# Substitutions in a nanobody designed against ZapA

The starting design is a 118-residue nanobody modelled against a helical face of the cell division protein ZapA from Eikenella.

Target sequence: MDSIDIFIDSYLDISFRAMTREGITDDDCDNLINSLSVVKGEYQDKDCIPKKLVNVFIDMLLYLWHCLEQQENIYNNIEQANKLKYLVNQLQYIASSMTAS

Starting design: QVQLVESGGGLVQAGGSLRLSCAASGSIFHILFTGWYRQAPGKERELVAAIAGIGDKAYYADSVKGRFTISRDNAKNTVYLQMNSLKPEDTAVYYCAALDVLDLRDYWGQGTQVTVSS

Here is the predicted structure of the unmutated complex.
Amino acid sequence: MDSIDIFIDSYLDISFRAMTREGITDDDCDNLINSLSVVKGEYQDKDCIPKKLVNVFIDMLLYLWHCLEQQENIYNNIEQANKLKYLVNQLQYIASSMTAS
Amino acid sequence: QVQLVESGGGLVQAGGSLRLSCAASGSIFHILFTGWYRQAPGKERELVAAIAGIGDKAYYADSVKGRFTISRDNAKNTVYLQMNSLKPEDTAVYYCAALDVLDLRDYWGQGTQVTVSS
């Protein structure tokens, strides 16, 4: 299972729970952030990114921001909203640094 | 816009099986999850199973694990819920729902009745 598949699986698991009242944990955030950091390390010397990763990048931050708003406004769970905000910021930073020339 | 149509509900004896179908039409681009929910009379709607739009990763409520299987046929734009070893407590209206990430809207079908007699 390659590093991108590991990242995508982690993203889907976290995304599923992030849209529910249960929410996500600090370990969930750390695992997802670390999995994308591994992908960044493997691709930093390459001039291409696989389409399956690009497909995730197209909507990942938008989706997680939607989950943040749901936690804050529907579930009234500020701790979850702040956790998702931290997650979004970290993922945006890694994805941006990974795709910059 | 996405339209979801459920089918396959009906009356079945306890221990029996049914397969529900959720056929999607319209612009089904960027569906992150398609899920099956159910609502019994006097109860809140509950998530039963969900399948990711990318890959075939599936999620189940504890009450149905090992008995229900969710799957997807991308060629038909259809998600299935195979329900085995049915119990009277599975009696409910079953709804298909999908989250379209591009417009951040949940799309719901009209529901299909499942009745499990003892």
């Amino acid at each position: 299972m390659d590093s991108i598949d590991i990242f995508i699986d982690s993203y889907l698991d976290i995304s599923f729970r992030a849209m529910t009242r249960e929410g996500i944990t600090d370990d969930d955030c750390d695992n997802l952030i670390n999995s994308l950091s591994v992908v960044k390390g493997e691709y930093q010397d390459k001039d291409c990114i696989p389409k399956k990763l690009v497909n995730v990048f197209i909507d990942m931050l938008l989706y997680l921001w939607h989950c943040l708003e749901q936690q804050e406004n529907i579930y009234n769970n500020i701790e979850q909203a702040n956790k998702l905000k931290y997650l979004v910021n970290q993922l945006q930073y890694i994805a941006s640094s990974m795709t910059a020339s | 816009q996405v339209q979801l149509v459920e089918s396959g509900g009906g009356l079945v004896q306890a221990g029996g099986s049914l397969r529900l179908s959720c056929a999607a039409s319209g612009s089904i681009f960027h569906i992150l999850f398609t899920g099956w929910y159910r609502q019994a009379p006097g109860k809140e709607r509950e998530l039963v199973a969900a399948i990711a739009g990318i890959g075939d990763k599936a999620y189940y409520a504890d009450s149905v694990k090992g008995r229900f299987t969710i799957s997807r046929d991308n060629a038909k734009n259809t998600v299935y819920l195979q329900m085995n070893s049915l119990k009277p407590e599975d009696t409910a209206v079953y709804y298909c729902a999908a989250l379209d990430v591009l417009d951040l809207r949940d799309y719901w079908g009209q529901g299909t009745q499942v009745t499990v007699s003892s």

Residues are numbered sequentially along each chain, not by an antibody scheme. The nanobody's CDR1 sets Leu32 and Phe33 against a largely hydrophobic surface, while its His30 hydrogen-bonds to the target's Asp59. CDR2, with framework Leu47, covers the target's Leu12, Asp13 and Phe16. CDR3 rests on the target's Asp59, Tyr63 and His66.

Every structure and effect on binding described here comes from computation, not measurement.

## Trial 1: F33M

The binder's Phe33, in CDR1, packs against the target's Leu12, Ser15, Phe16 and Met19. In the F33M variant, the predicted interaction is greatly weakened, and no reliable pose emerges. Methionine is still hydrophobic, so the surface probably needs the shape of a flat, rigid ring.

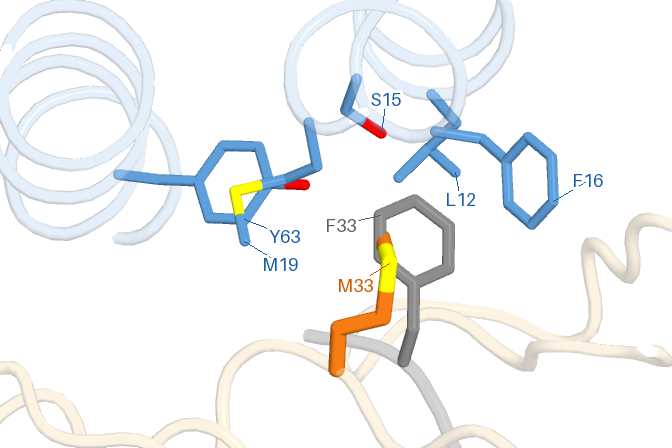
F33M near the target's Leu12, Ser15, Phe16 and Met19, with the old side chain gray, the new one orange and target residues blue. Throughout, dashed lines are the polar contacts of just the one model drawn; a bond that most other predictions lack is treated as absent in the text.

## Trial 2: F33L+Y59W

This pair changes the binder's Phe33 and its CDR2 residue Tyr59. The tyrosine hydrogen-bonds to the target's Asp13 side chain and the backbone of Leu12 and Asp13, and packs on Asp13 and Phe16. F33L+Y59W is a large predicted loss for binding. The complex cannot be modelled with confidence, and either the missing ring at 33 or the bulkier one at 59 could be responsible.

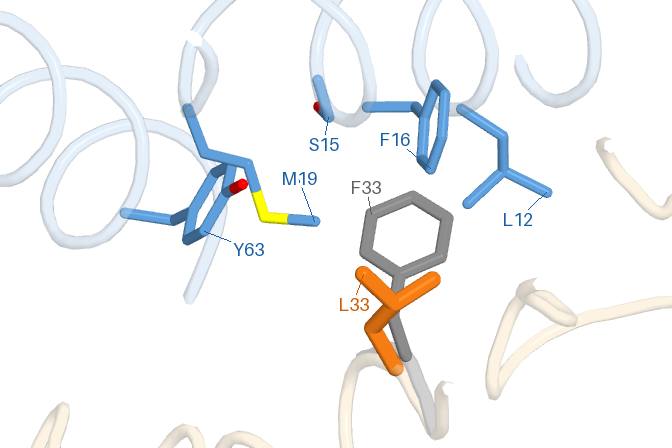
F33L, overlaid on the earlier pose, near the target's Leu12, Ser15, Phe16 and Met19.

## Trial 3: Y59N

Here the binder's Tyr59, lying over the target's Leu12, Asp13 and Phe16, changes alone. Following Y59N, the target is expected to be bound less well than by the best design so far.

Asn59 keeps the bond to the Leu12 backbone and the contact with Phe16, but loses Asp13. The pose shifts, creating some contacts elsewhere but taking the binder's Phe33 off the target's Leu12, Ser15 and Phe16. Tyrosine's reach may help hold the whole nanobody in position.

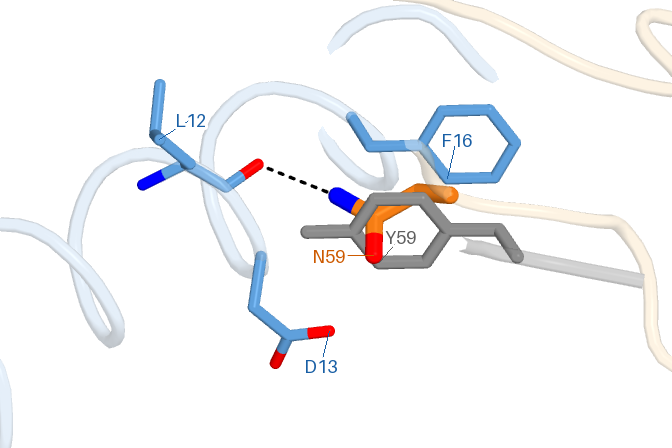
Y59N beside the target's Leu12, Asp13 and Phe16.

## Trial 4: F29S+L102R

Neither the binder's Phe29, in CDR1, nor its Leu102, in CDR3, has a steady target contact. Following F29S+L102R, predicted affinity increases, and this variant becomes the best design so far.

Arg102 packs on the target's Leu62 and makes a backbone hydrogen bond to His66. Ser29 makes no steady contact, and the binder's Phe33 leaves the target's Leu12. Arginine's long chain plausibly extends the interface, although the two substitutions cannot be credited separately. Both are carried forward.

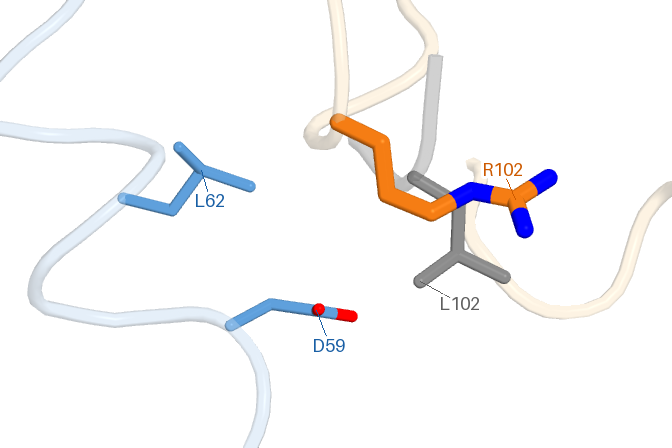
L102R near the target's Asp59 and Leu62.

## Trial 5: F33E+I54V

The binder's Phe33 now rests on the target's Ser15, Phe16 and Met19, while Ile54, in CDR2, only grazes the target's Ile8, Leu12, Asn55 and Val56. The predicted outcome for F33E+I54V, against the best design so far, is a large loss. No dependable pose is found. Burying a carboxylate on a hydrophobic surface is a likely cost, though the shorter valine may contribute.

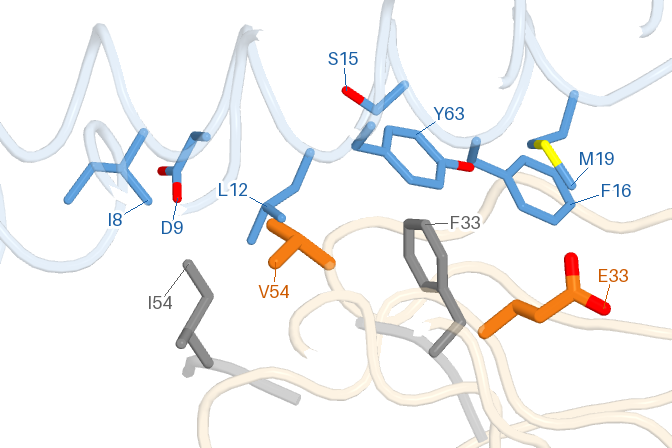
F33E+I54V with target residues including Ile8, Leu12, Phe16 and Met19.

## Trial 6: I54L+R102K

These conservative substitutions replace the binder's Ile54, at the fringe of the interface, and Arg102, which touches the target's Leu62 and His66. In the I54L+R102K variant, the modelled interaction is much weaker.

Leu54 packs on the target's Ile8 and Leu12, but Lys102 has no steady contact. Keeping the positive charge does not preserve arginine's contacts, which may explain the drop, although Leu54 could share responsibility.

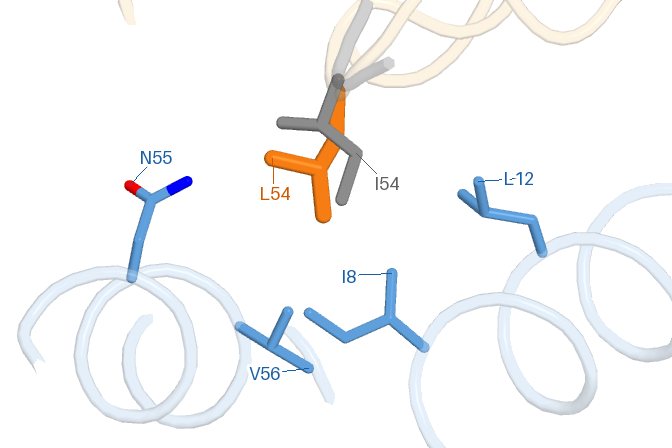
I54L near the target's Ile8, Leu12, Asn55 and Val56.

## Trial 7: L32M

The binder's Leu32, in CDR1, packs on the target's Tyr63. L32M is a predicted loss for binding.

Met32 touches both Tyr63 and Tyr11, and the binder's Arg102 gains a salt bridge to the target's Asp59. However, the binder's His30 loses its hydrogen bond to that aspartate. A longer side chain may disturb how CDR1 sits.

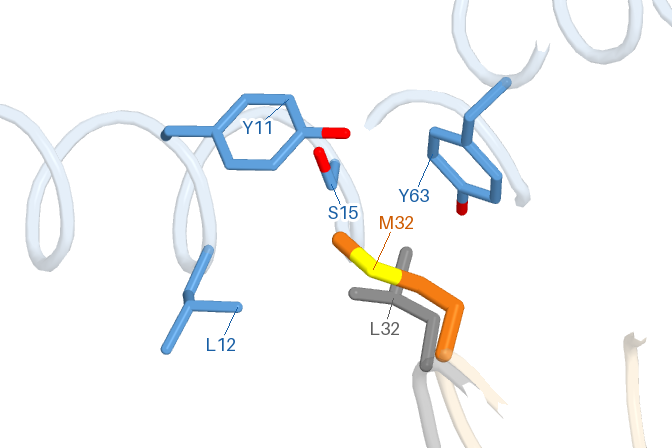
L32M near the target's Tyr11, Leu12, Ser15 and Tyr63.

## Trial 8: V101Y

The binder's Val101, in CDR3, lies against the target's Asp59 and Tyr63. Following V101Y, the target is predicted to be bound more weakly than by the best design so far.

Tyr101 retains only Tyr63. Despite new contacts elsewhere, the binder's His30 loses its bond to the target's Asp59, and its Leu104 leaves the target's His66. The ring is probably too large for a space that suits valine.

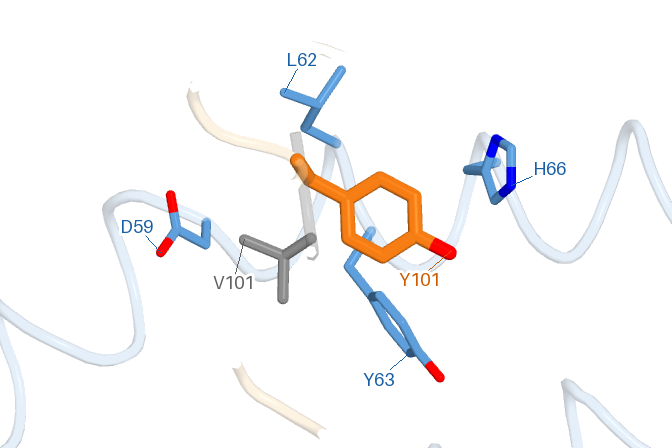
V101Y beside the target's Asp59, Leu62, Tyr63 and His66.

## Trial 9: F33T+Y59W

Both the binder's Phe33 and its Tyr59 touch the target's Phe16, and Tyr59 also bonds to Leu12 and Asp13. Predicted affinity following F33T+Y59W decreases sharply. The model finds no convincing pose. Threonine is much smaller than phenylalanine and tryptophan lacks tyrosine's hydroxyl, so both sites may suffer.

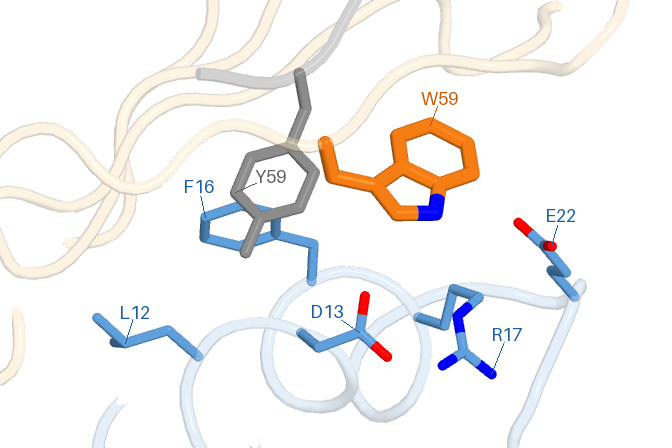
Y59W with target residues including Leu12, Asp13 and Phe16.

## Trial 10: Y59F+R102V

This trial removes the hydroxyl of the binder's Tyr59, next to the target's Leu12 and Asp13, and shortens its Arg102, next to the target's Leu62 and His66. The computed binding outcome for Y59F+R102V is a loss.

Phe59 packs on Asp13 and Phe16 without hydrogen bonds, and Val102 has no steady contact. The bond from the binder's His30 to the target's Asp59 also disappears. Lost polar contacts are a plausible cause, but cannot be assigned to one substitution.

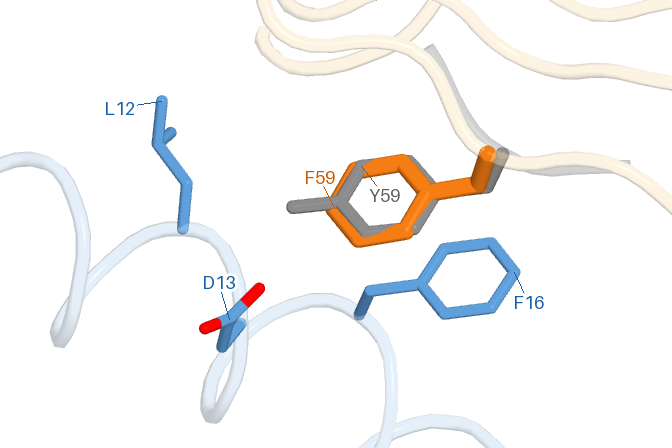
Y59F beside the target's Leu12, Asp13 and Phe16.

## Trial 11: K57L+L104I

The binder's Lys57, in CDR2, forms salt bridges with the target's Asp9 and Asp13 and packs on Asp9 and Leu12. Its Leu104, in CDR3, packs on the target's Tyr63 and His66. In the K57L+L104I variant, the predicted interaction is severely weakened.

The pose is too uncertain to read contacts from. Leucine cannot pair with the aspartates, a likely penalty, and isoleucine's different branching may add to it.

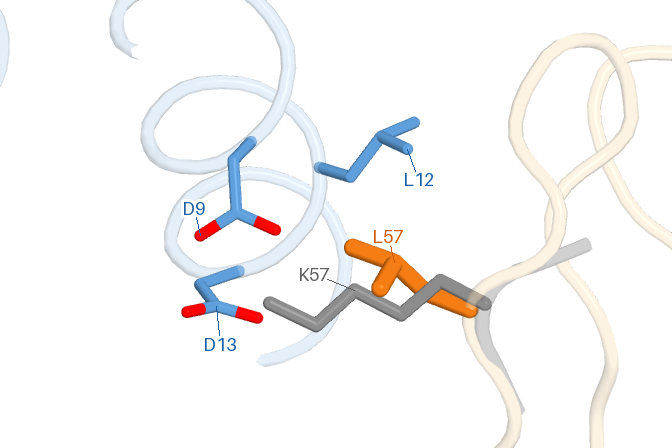
K57L, overlaid on the earlier pose, near the target's Asp9, Leu12 and Asp13.

## Trial 12: F33Y+I54V

The binder's Phe33 gains a hydroxyl where it meets the target's Ser15, Phe16 and Met19, and the lightly engaged Ile54 is trimmed. F33Y+I54V is a major predicted loss, with no trustworthy pose. There may be no room or partner for the hydroxyl, but I54V is never tested alone, so its share is unknown.

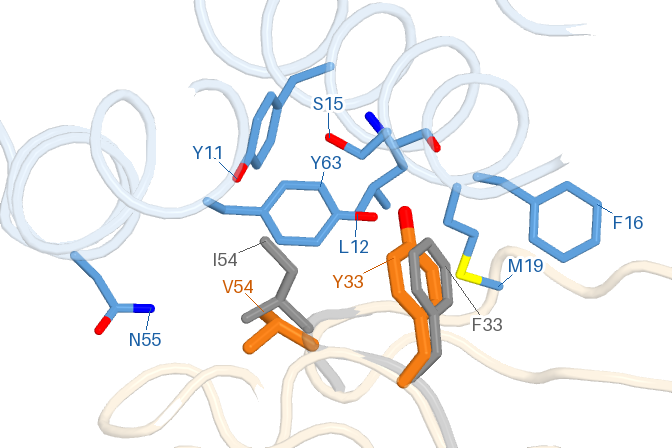
F33Y+I54V, overlaid on the earlier pose, with target residues including Leu12, Phe16, Met19 and Asn55.

## Trial 13: A52Y+Y59F

In the binder's CDR2, Ala52 packs on the target's Leu12, and Tyr59 bonds to Leu12 and Asp13. Following A52Y+Y59F, the target is expected to be bound far less well than by the best design so far.

No reliable pose results. Since Phe59 allows one in trial 10, crowding by Tyr52 is a reasonable suspect.

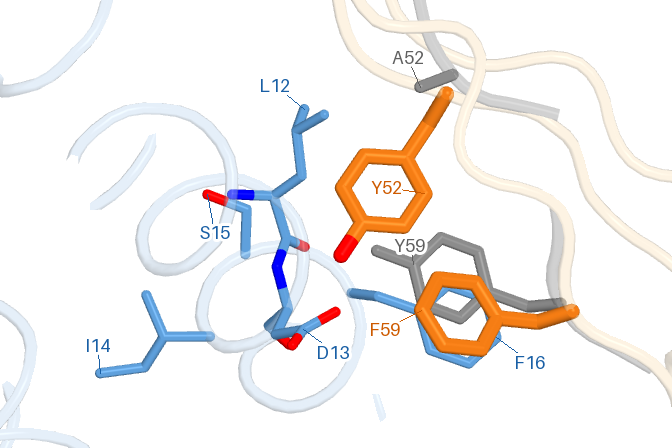
A52Y+Y59F, overlaid on the earlier pose, with target residues including Leu12, Asp13 and Phe16.

## Trial 14: Y59K

Lysine replaces the binder's Tyr59, which hydrogen-bonds to the target's Leu12 and Asp13 and touches Phe16. Modelled affinity following Y59K decreases relative to the best design so far.

Lys59 forms a salt bridge with Asp13 and packs on Asp13 and Phe16, but makes no bonds to the target's backbone. Some contacts appear elsewhere, while the binder's His30 and Leu104 lose their hold on the target's Asp59 and His66, respectively. Complementary charge apparently cannot replace a precisely placed hydroxyl.

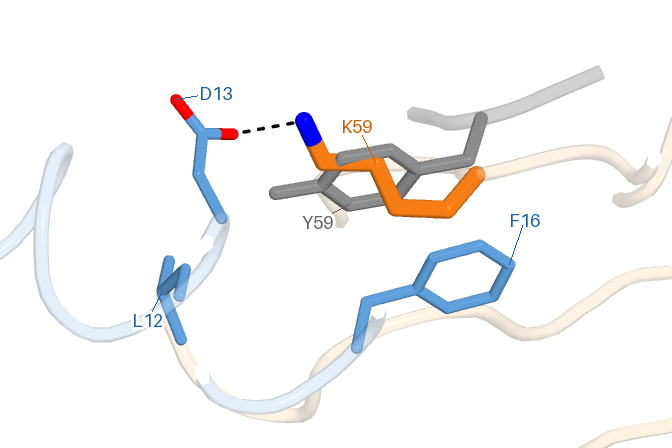
Y59K beside the target's Leu12, Asp13 and Phe16.

## Trial 15: F33D

Aspartate takes the place of the binder's Phe33 against the target's Ser15, Phe16 and Met19. The predicted outcome for F33D is a large loss, and the model cannot place the nanobody confidently. A short, charged side chain presumably leaves the surface unfilled and is costly to strip of water.

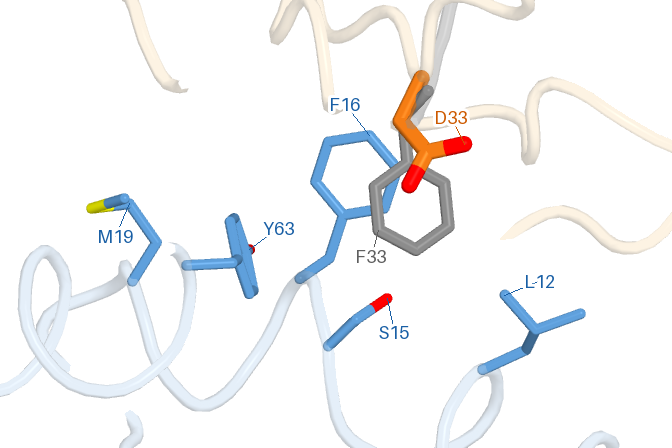
F33D near the target's Leu12, Ser15, Phe16 and Met19.

## Trial 16: L32K

The binder's Leu32, resting on the target's Tyr63, becomes lysine. In the L32K variant, the computed interaction is greatly weakened.

Lys32 packs on the target's Tyr11 and Tyr63, hydrogen-bonds to Tyr11 and forms a salt bridge with Asp59. Yet the binder's His30 loses that aspartate, its Tyr59 loses the Asp13 backbone, and its Val101 loses Tyr63. As with methionine, a longer chain seems to gain contacts at its neighbours' expense, and partly burying a charge may add to the cost.

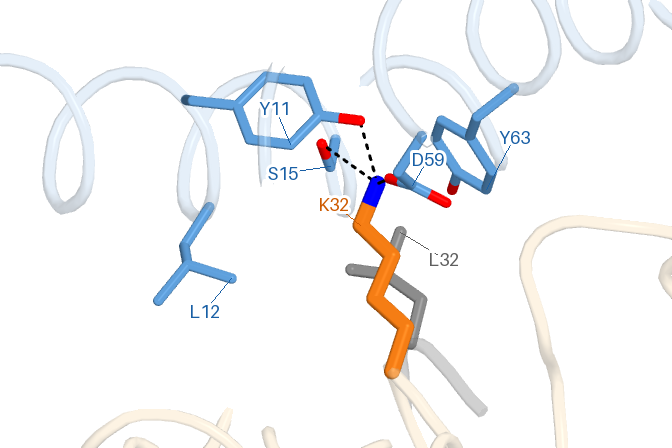
L32K with target residues including Tyr11, Asp59 and Tyr63.

## Trial 17: D106H

The binder's Asp106, in CDR3, has no steady target contact. D106H is a large predicted gain for binding, and is carried forward in the best design so far.

His106 packs on the target's Met19. A mostly neutral ring probably suits methionine better than a carboxylate does, and removing a negative charge may also help against this acidic target.

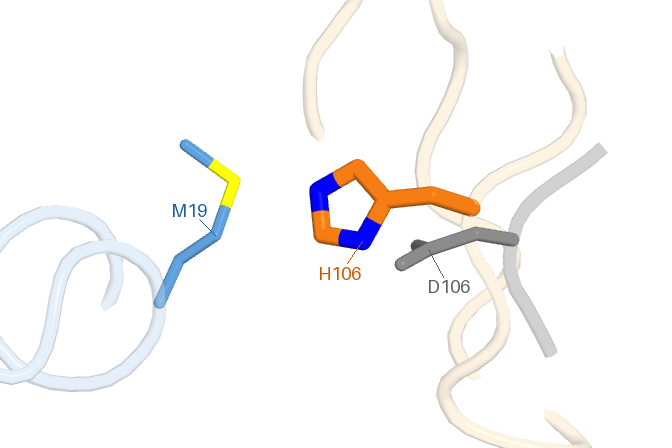
D106H beside the target's Met19.

## Trial 18: F33V+Y59I

The binder's Phe33 covers the target's Ser15, Phe16 and Met19, and its Tyr59 engages Leu12, Asp13 and Phe16. Following F33V+Y59I, the target is predicted to be bound much more weakly than by the best design so far. No credible pose remains. These smaller, branched side chains probably cannot replace the two rings around Phe16, and neither can form a hydrogen bond.

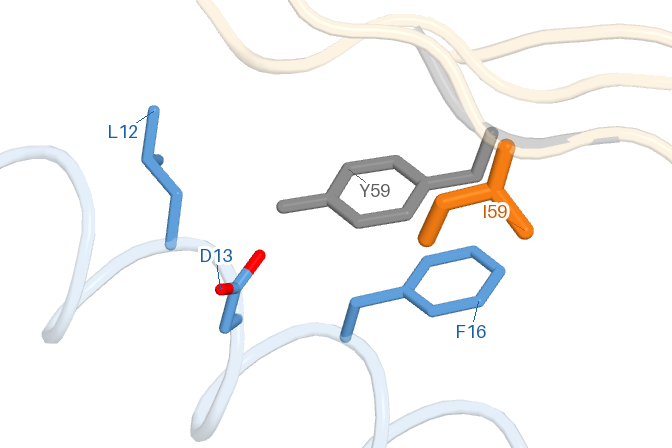
Y59I, overlaid on the earlier pose, near the target's Leu12, Asp13 and Phe16.

## The resulting design

The best design overall carries F29S+L102R+D106H. Its interface is modelled with confidence, and it is predicted to bind far better than the starting design.

Final sequence: QVQLVESGGGLVQAGGSLRLSCAASGSISHILFTGWYRQAPGKERELVAAIAGIGDKAYYADSVKGRFTISRDNAKNTVYLQMNSLKPEDTAVYYCAALDVRDLRHYWGQGTQVTVSS

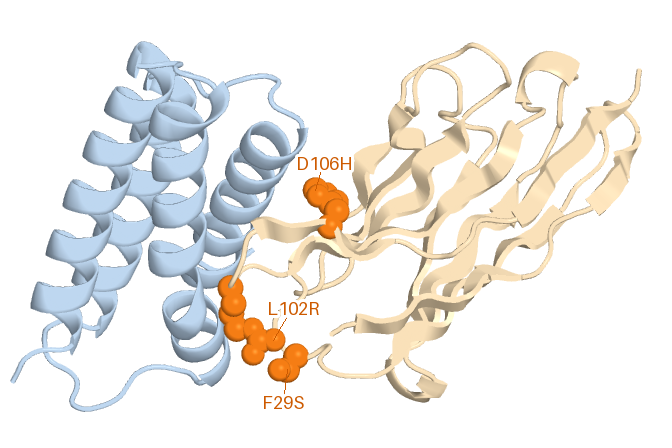
The final complex, with the target pale blue, the binder pale orange and side chains that differ from the start as orange spheres.

## What this target wants from a binder

The predictions favor phenylalanine at binder position 33, against the target's Ser15, Phe16 and Met19, and tyrosine at 59, whose ring packs on Phe16 and whose hydroxyl can bond to Leu12 and Asp13. Every variant that changes either position fares worse. Lysine at binder position 57 complements the target's Asp9 and Asp13, and alanine at 52 fits against Leu12, although both are tested only in paired substitutions.

Around the target's Asp59 and Tyr63, the predictions favor compact hydrophobic side chains, the binder's Leu32 and Val101, with His30 hydrogen-bonded to the aspartate. Longer or bulkier residues at 32 and 101 are best avoided, even when they add contacts, as is a negative charge at 33.

The predicted gains come from positions that initially make no steady contact. They favor histidine at binder position 106, against the target's Met19, and arginine at 102, by the target's Leu62 and His66, with the caveat that arginine arrives together with Ser29.